The target is a DUF3168 domain-containing protein.

Target sequence: MAITYENVIYDRCISSLHTLIADEFSVPVYFDEHEGNQSFVITPVEDSLGELLANGQSRNYTINISYQLDSGRNYSKNSVRQVALIAERLKRLIFNNKNYSSGGSRQFYNAEVNTVEYLRNEDDDNLLEASMEVSMSTLEIV

Starting minibinder: SLRKKLEDLLYFLNDLFVDRRDPGPREKIRTTMEEMRRVAEGPEIRGDVAELIRMVEELLAIDLKENPEAADRRLLRVKRKISEIIRRLEQ

The two are predicted to dock like this:
């Protein structure tokens, strides 16, 4: 019997977050690094066992969603408020989609934004960031 | 002042990407551009403002849902033009 491998953190968790963000915002989404004037960057952080079940398991995933804005020298006063606005909207988006399904298939459940950290890039004071830790669970039945 | 209007324009252009269902940012952008035309003084600055307005109109024509990366790249060009105008105003 061949073993089938699924990339759950990417195919369920990150892919679903991408879909939610792209439906809510017109800000580009990347998976490696920030590009352009503003973007979300979605990256994996952690995968851990939740519960071992007779017919499968639950797993807990942690994902970072980073919103970055190039404030420019002449825009910096309003840019911090704009970053905070985006972070608040993302928190609301996740809160409204704690249990997410696509095509009739549950992708994740119990999603939460655990932390939001507001940062300035050490090498570029004009690059502002809201770094958001999002956790969710999956049920993986055999 | 023209500088203040340029800063307002940038704010509304960034806000345009935040909620595609809200028509407010588009209206604020157009109003701001009309005010920029009225407050711009001198032929060089008026020419710069006219060029900037054309660049913004091109950005506004991009379908943000279908082409967010292209729109974001156009906004970078707009930001560079705005910075150029602000530098000229400071001379």
């Amino acid at each position: 019997m061949a073993i089938t491998y699924e990339n759950v953190i990417y195919d369920r968790c990150i892919s679903s977050l991408h879909t939610l963000i792209a439906d809510e915002f017109s800000v580009p989404v990347y998976f490696d690094e920030h590009e352009g004037n503003q973007s979300f960057v979605i990256t994996p952080v952690e995968d851990s066992l939740g519960e071992l079940l007779a017919n499968g398991q639950s797993r807990n995933y942690t994902i970072n969603i980073s919103y970055q804005l190039d404030s420019g020298r002449n825009y910096s006063k309003n840019s911090v408020r704009q970053v905070a606005l985006i972070a608040e909207r993302l928190k609301r988006l996740i809160f409204n989609n704690k249990n997410y399904s696509s095509g009739g298939s549950r992708q994740f459940y119990n999603a939460e934004v655990n932390t939001v950290e507001y940062l300035r890039n050490e090498d570029d004071d004009n690059l502002l960031e809201a770094s958001m830790e999002v956790s969710m669970s999956t049920l993986e039945i055999v | 002042s023209l500088r203040k209007k340029l800063e307002d324009l940038l704010y509304f252009l960034n806000d345009l990407f935040v909620d595609r269902r809200d028509p407010g940012p588009r209206e604020k952008i157009r109003t701001t551009m009309e005010e920029m035309r009225r407050v711009a003084e001198g032929p060089e600055i008026r020419g710069d403002v006219a060029e900037l307005i054309r660049m913004v109109e091109e950005l506004l024509a991009i379908d943000l849902k279908e082409n967010p990366e292209a729109a974001d790249r156009r906004l970078l060009r707009v930001k560079r033009k705005i910075s150029e105008i602000i530098r000229r105003l400071e001379q």

Computation, not experiment, underlies every structure and every effect on binding described here.

Round 1 made K79R/S83D in the binder's fourth helix. Lys79 had hydrogen-bonded to the target's Asn37 and to the backbone of its Asp70, while Ser83 had only grazed target Asn74. Carrying both substitutions, the binder was predicted to bind better than the starting design, and it became the running best. Arg79 kept the bond to Asn37, lay against target Gly72 and formed a salt bridge with Asp70, while Asp83 brushed target Arg73. The new charge pair is a plausible source of the gain, although neither substitution was tested alone.

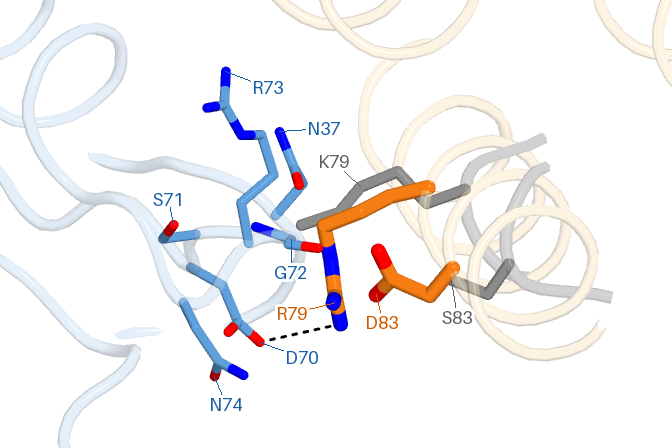
K79R/S83D near target Asn37, Asp70 and Arg73, with old side chains in gray, new ones in orange and target residues in blue. In every panel, a dashed line is a polar contact in that particular model; the text goes by what most predictions agree on, which may be fewer bonds.

Round 2 tried L75A, shortening a fourth-helix leucine that rested on target Asn37. The computed effect was favorable, and the substitution joined the running best. Ala75 still touched Asn37, so the larger side chain was apparently unnecessary. A methyl group may let the helix settle more comfortably against this polar loop.

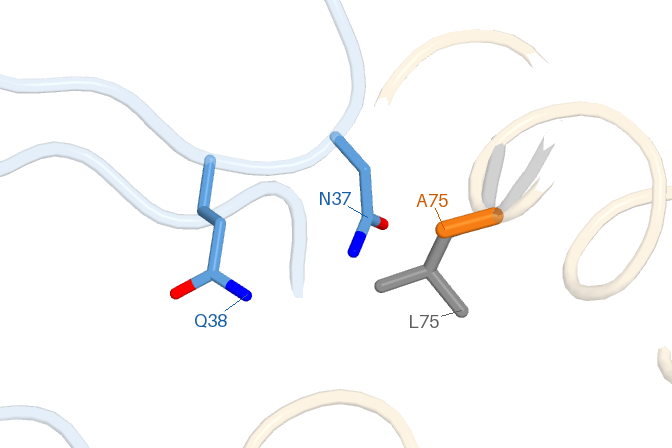
L75A beside target Asn37 and Gln38.

Round 3 introduced F17W/R20H. Phe17, in the binder's first helix, lay against target Ser26 and Gln38 and shared a backbone hydrogen bond with Ser26. Arg20, in the following loop, hydrogen-bonded to Ser26 and to the target backbone at Ala22, Asp23 and Phe25. The variant's predicted grip was far looser than before. Trp17 kept the backbone bond but traded Gln38 for target Val27, and His20 made only glancing contacts. Either the bulkier ring or the lost hydrogen bonds could have been responsible.

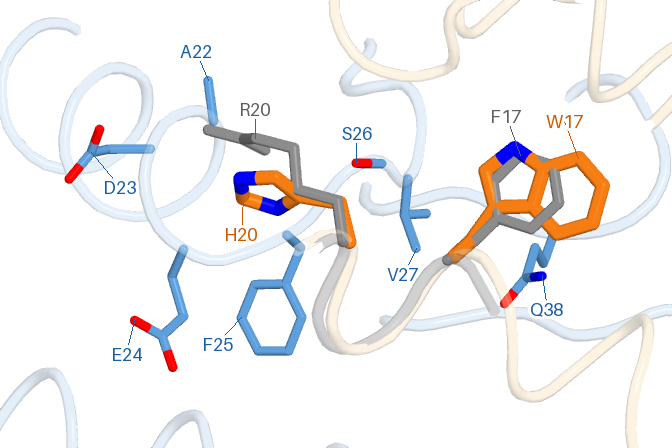
F17W/R20H with target Ala22 through Val27 and Gln38.

Round 4 placed E69L/D72L in the fourth helix. Both acidic residues leaned on target Pro28, and Asp72 also hydrogen-bonded to the backbone of target Asn37 and Gln38. Relative to the running best, predicted binding was severely impaired, and no reliable bound arrangement emerged. A leucine side chain cannot accept hydrogen bonds, which makes the loss of Asp72 the likelier, though unproven, cause.

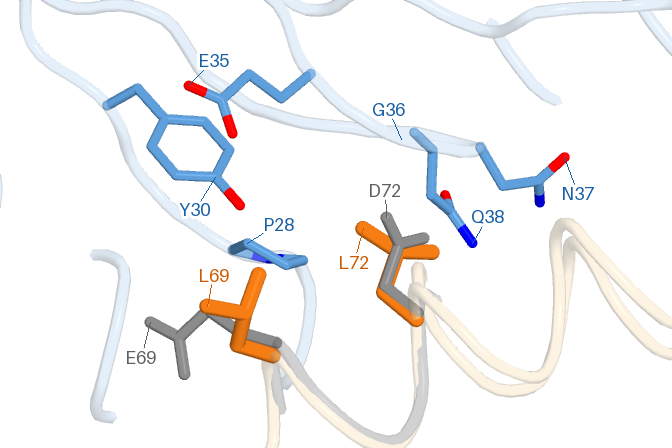
E69L/D72L laid onto the earlier design's pose, near target Pro28, Asn37 and Gln38.

Round 5 combined P68I/A75N in the same helix, where Pro68 skimmed target Ser26 and Pro28, and Ala75 sat on target Asn37. The modelled effect was unfavorable. Ile68 packed against target Ser26, Val27 and Pro28, but Asn75 scarcely reached Asn37. The added packing did not yield a net gain, perhaps because position 75 prefers a small residue or because proline helped shape the start of the helix.

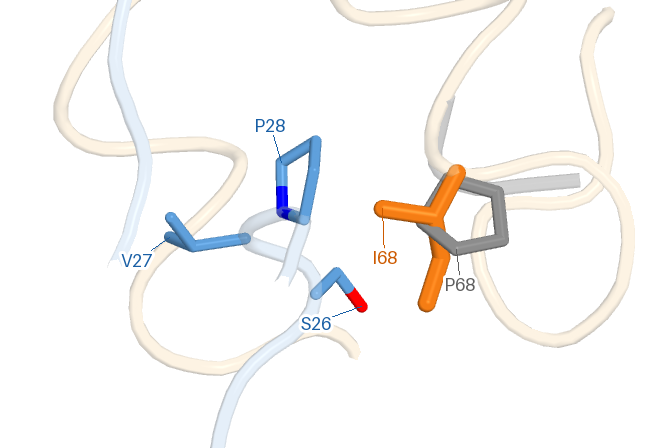
P68I beside target Ser26, Val27 and Pro28.

Round 6 tested R20P/E69S, replacing the binder's loop arginine, with its bonds to the target backbone, and the glutamate resting on target Pro28. The expected grip was looser than that of the running best. Pro20 packed against target Phe25, and Ser69 gained a hydrogen bond to target Tyr30. Proline has no hydrogen-bond donor, and these new contacts probably could not repay the loss of the arginine's network.

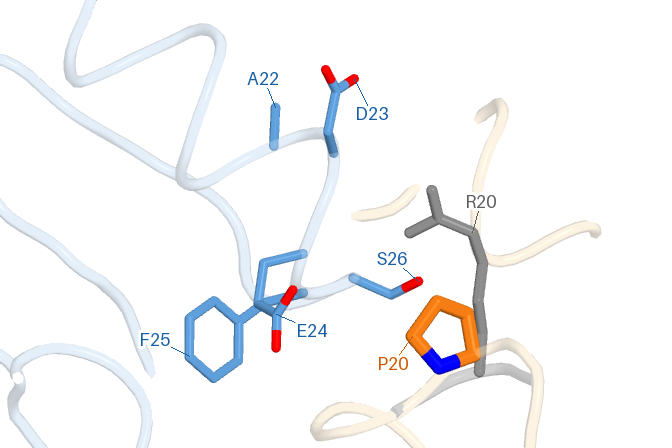
R20P beside target Ala22 through Ser26.

Round 7 made D19W at a binder loop residue that formed a salt bridge with target Arg89. With tryptophan there, the binder was impaired in predicted binding. Trp19 lay against Arg89, but the charge pair was gone, and the binder's neighboring Arg20 lost its bonds to the backbone of target Ala22 and Phe25. An aromatic ring can stack on arginine, yet here a carboxylate seemed the better partner.

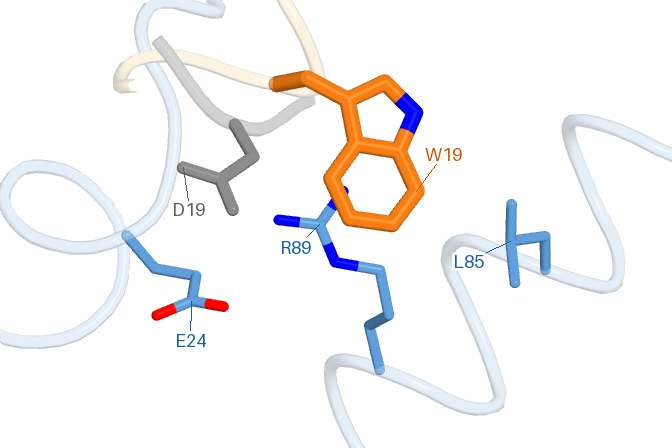
D19W near target Glu24, Leu85 and Arg89.

Round 8 paired K65R/L76M. The binder's loop residue Lys65 only just reached target Ser26, while Leu76, in the fourth helix, covered target Gly36 and Asn37. The pair was computed to be unfavorable. Arg65 found no lasting partner, and Met76 made the same contacts as leucine. The binder's Arg20 and Arg21 each lost hydrogen bonding to the target, but other contacts appeared along the first helix, so the cause remained unclear.

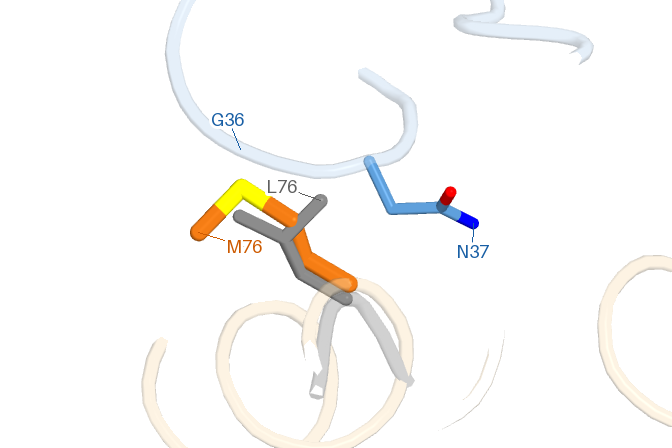
L76M against target Gly36 and Asn37.

Round 9 tried F17L alone, replacing the ring that lay against target Ser26 and Gln38. The modelled grip was much looser than before. Leu17 preserved the backbone hydrogen bond to Ser26 but no longer packed against either residue. Hydrophobicity alone thus appeared insufficient, and the site probably depends on the particular size and flat shape of the phenyl ring.

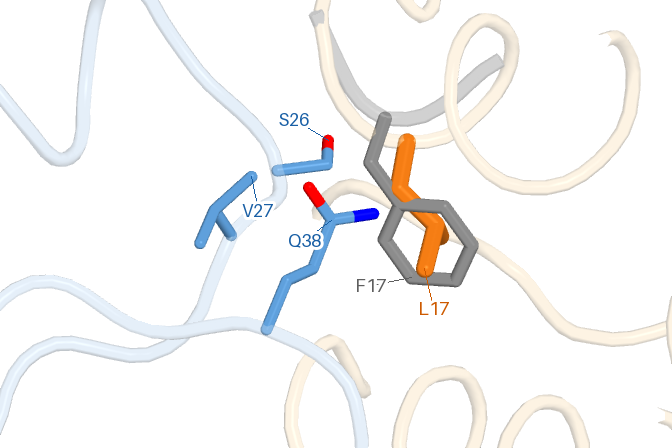
F17L near target Ser26, Val27 and Gln38.

Round 10 introduced Y11F/D15E in the first helix. Tyr11 rested on target Asn78, and Asp15 lightly touched target Gln82 and Leu85. In relation to the running best, the binder was predicted to be impaired. Phe11 packed on both Asn78 and Gln82, while Glu15 merely grazed Gln82. The contacts offered no clear explanation for the cost of these conservative changes.

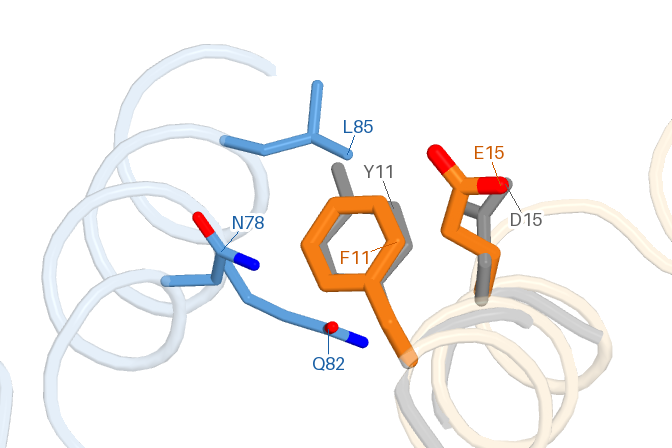
Y11F/D15E facing target Asn78, Gln82 and Leu85.

Round 11 made R20N, isolating the binder arginine that bonded to target Ser26 and the nearby backbone. The predicted effect was unfavorable. Asn20 held on to Ser26 but lost the bonds to Ala22, Asp23 and Phe25, and the binder's Arg21 let go of Asp23. Binder Lys65 picked up bonds to Ala22 and Asp23 without making good the loss. Arginine's reach and multiple donors probably suit the exposed carbonyls at the end of this target helix.

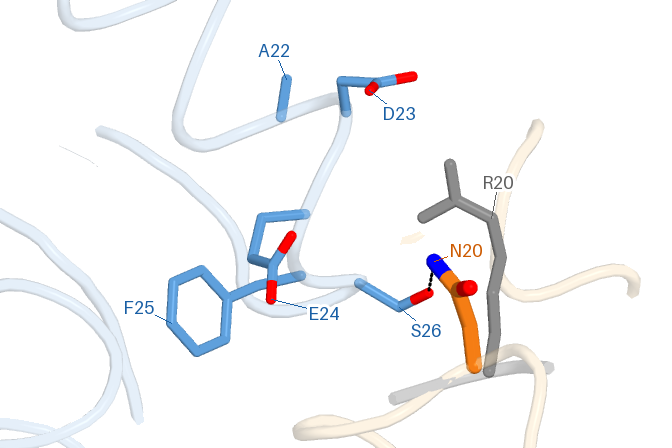
R20N beside target Ala22 through Ser26.

Round 12 tested I86A, trimming a fourth-helix residue in faint contact with target Asn74 and Tyr75. The computed grip was neither appreciably tighter nor looser, and the running best was retained. Ala86 made the same faint contacts, suggesting that this position contributes little to the interface.

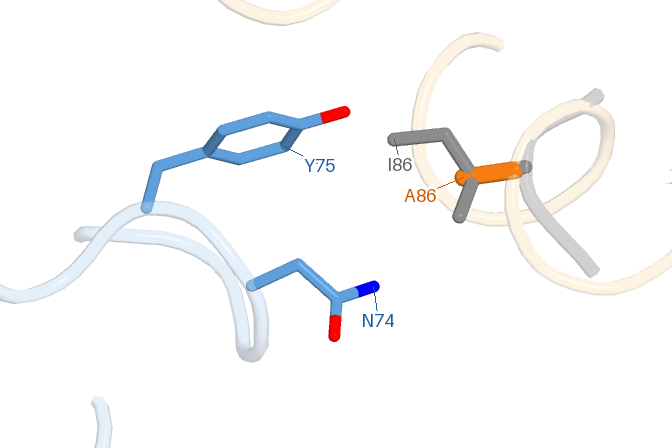
I86A near target Asn74 and Tyr75.

Round 13 applied R79E to the binder residue that hydrogen-bonded to target Asn37 and paired with target Asp70. Carrying this charge reversal, the binder was greatly impaired in predicted binding and could not be placed on the target with confidence. Glutamate would be expected to repel Asp70, which supports a role for positive charge at position 79.

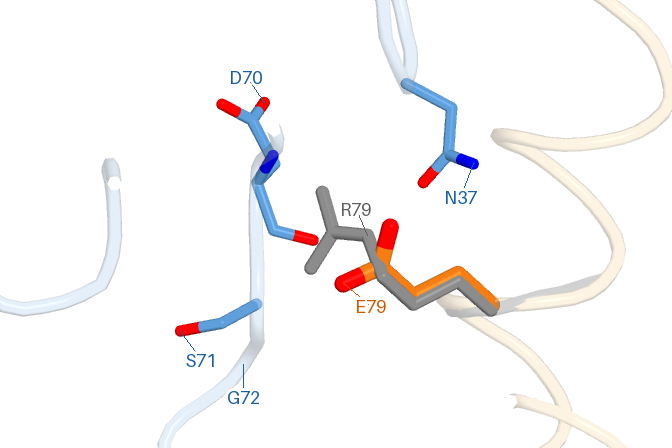
R79E laid onto the earlier design's pose, near target Asn37 and Asp70.

Round 14 combined F17Y/D72R, altering the binder's ring against target Ser26 and Gln38 and its carboxylate bonded to the backbone of target Asn37 and Gln38. The computed effect was strongly unfavorable, with no dependable model of the complex. Arginine cannot stand in for aspartate as a hydrogen-bond acceptor, and tyrosine's hydroxyl may have crowded a close fit, but their effects could not be separated.

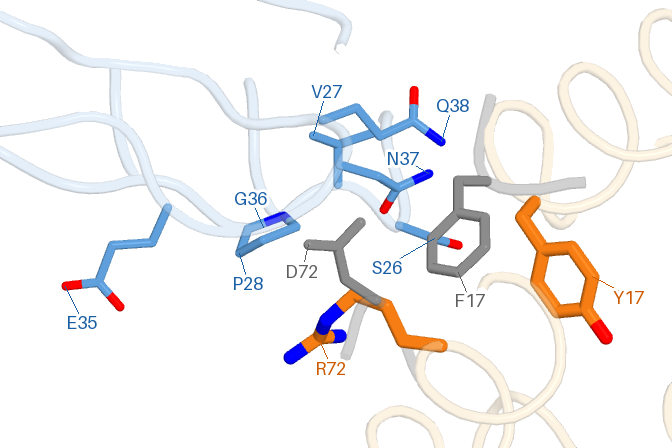
F17Y/D72R with target Ser26 through Pro28 and Glu35 through Gln38.

Round 15 made V18A in the first helix, where valine nestled among target Phe25, Ile86 and Arg89. The predicted grip was far looser than before, and the binder's placement became uncertain. Alanine presumably left this largely hydrophobic patch underfilled, so that losing just two methyl groups removed an anchor.

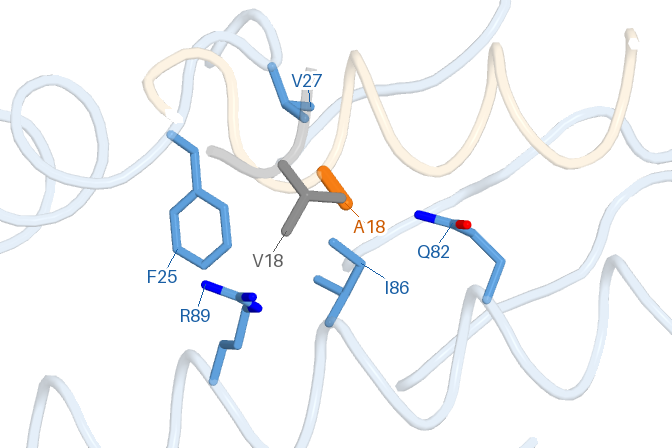
V18A laid onto the earlier design's pose, near target Phe25, Ile86 and Arg89.

Round 16 tried E90Q at a fourth-helix position with no persistent target contact. Predicted binding was essentially unchanged, and the substitution was not kept. Gln90 likewise stayed clear of the target, which probably explains why removing the charge mattered so little.

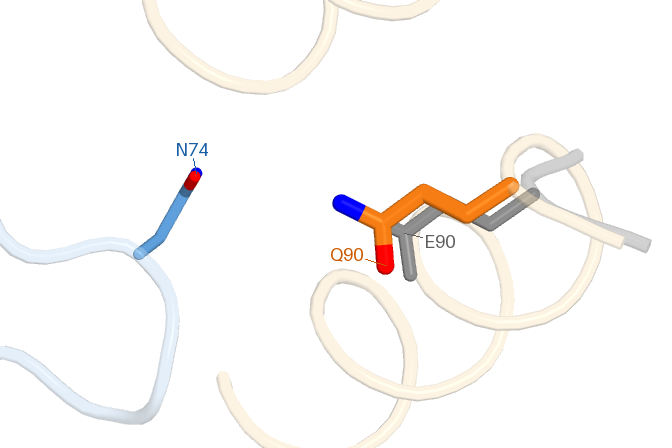
E90Q with target Asn74.

Round 17 introduced V18P/L64M. The binder's Val18 packed against target Phe25, Ile86 and Arg89, and the backbone of its loop residue Leu64 hydrogen-bonded to target Ser26. The modelled effect was very unfavorable, and no convincing complex was obtained. Proline may have distorted the helix end as well as spoiling the valine's fit, although a contribution from Met64 could not be excluded.

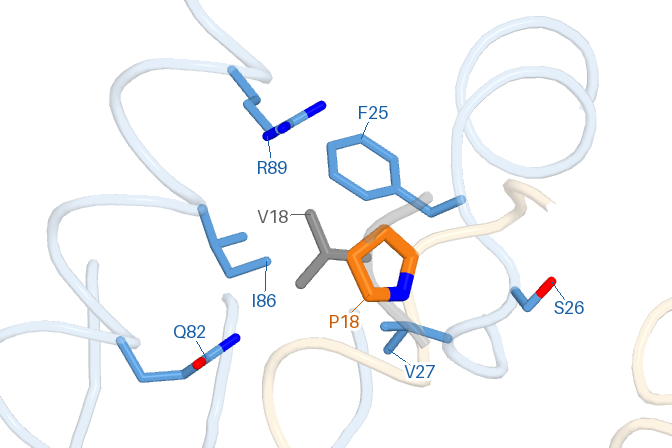
V18P laid onto the earlier design's pose, near target Phe25, Ile86 and Arg89.

The best design overall was the one reached in round 2, carrying L75A/K79R/S83D. It was predicted to bind far better than the starting design, and its interface was modelled with confidence. In that model, the binder's Asp83 hydrogen-bonded to target Tyr75.

Final sequence: SLRKKLEDLLYFLNDLFVDRRDPGPREKIRTTMEEMRRVAEGPEIRGDVAELIRMVEELLAIDLKENPEAADRRALRVRRKIDEIIRRLEQ

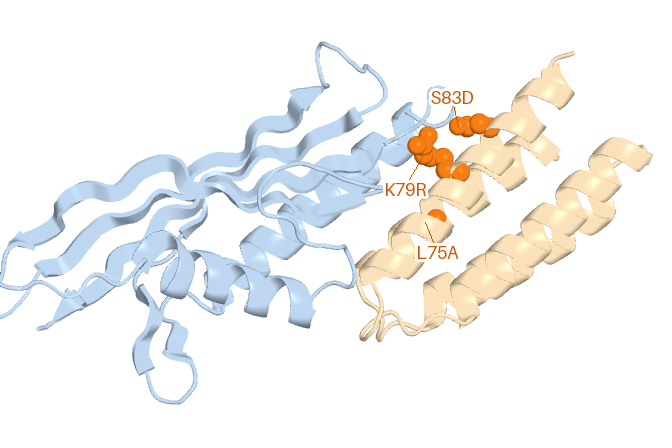
The final complex, with the target in pale blue, the binder in pale orange and the side chains that differ from the start as orange spheres.

For this target, the predictions favored a binder with two closely fitted nonpolar anchors: phenylalanine at 17 against target Ser26 and Gln38, and valine at 18 against target Phe25 and Ile86. Beside them, they favored aspartate at 19 for target Arg89 and arginine at 20 for the target backbone around Asp23. On the binder's fourth helix, they favored a small alanine at 75 over target Asn37, arginine at 79 facing target Asp70 and, on evidence from paired substitutions only, aspartate at 72 for the backbone of target Asn37 and Gln38. Binder positions 86 and 90 tolerated the changes tried. The predictions argued against shrinking either anchor, placing a negative charge opposite Asp70, or trading salt bridges and hydrogen bonds for extra packing.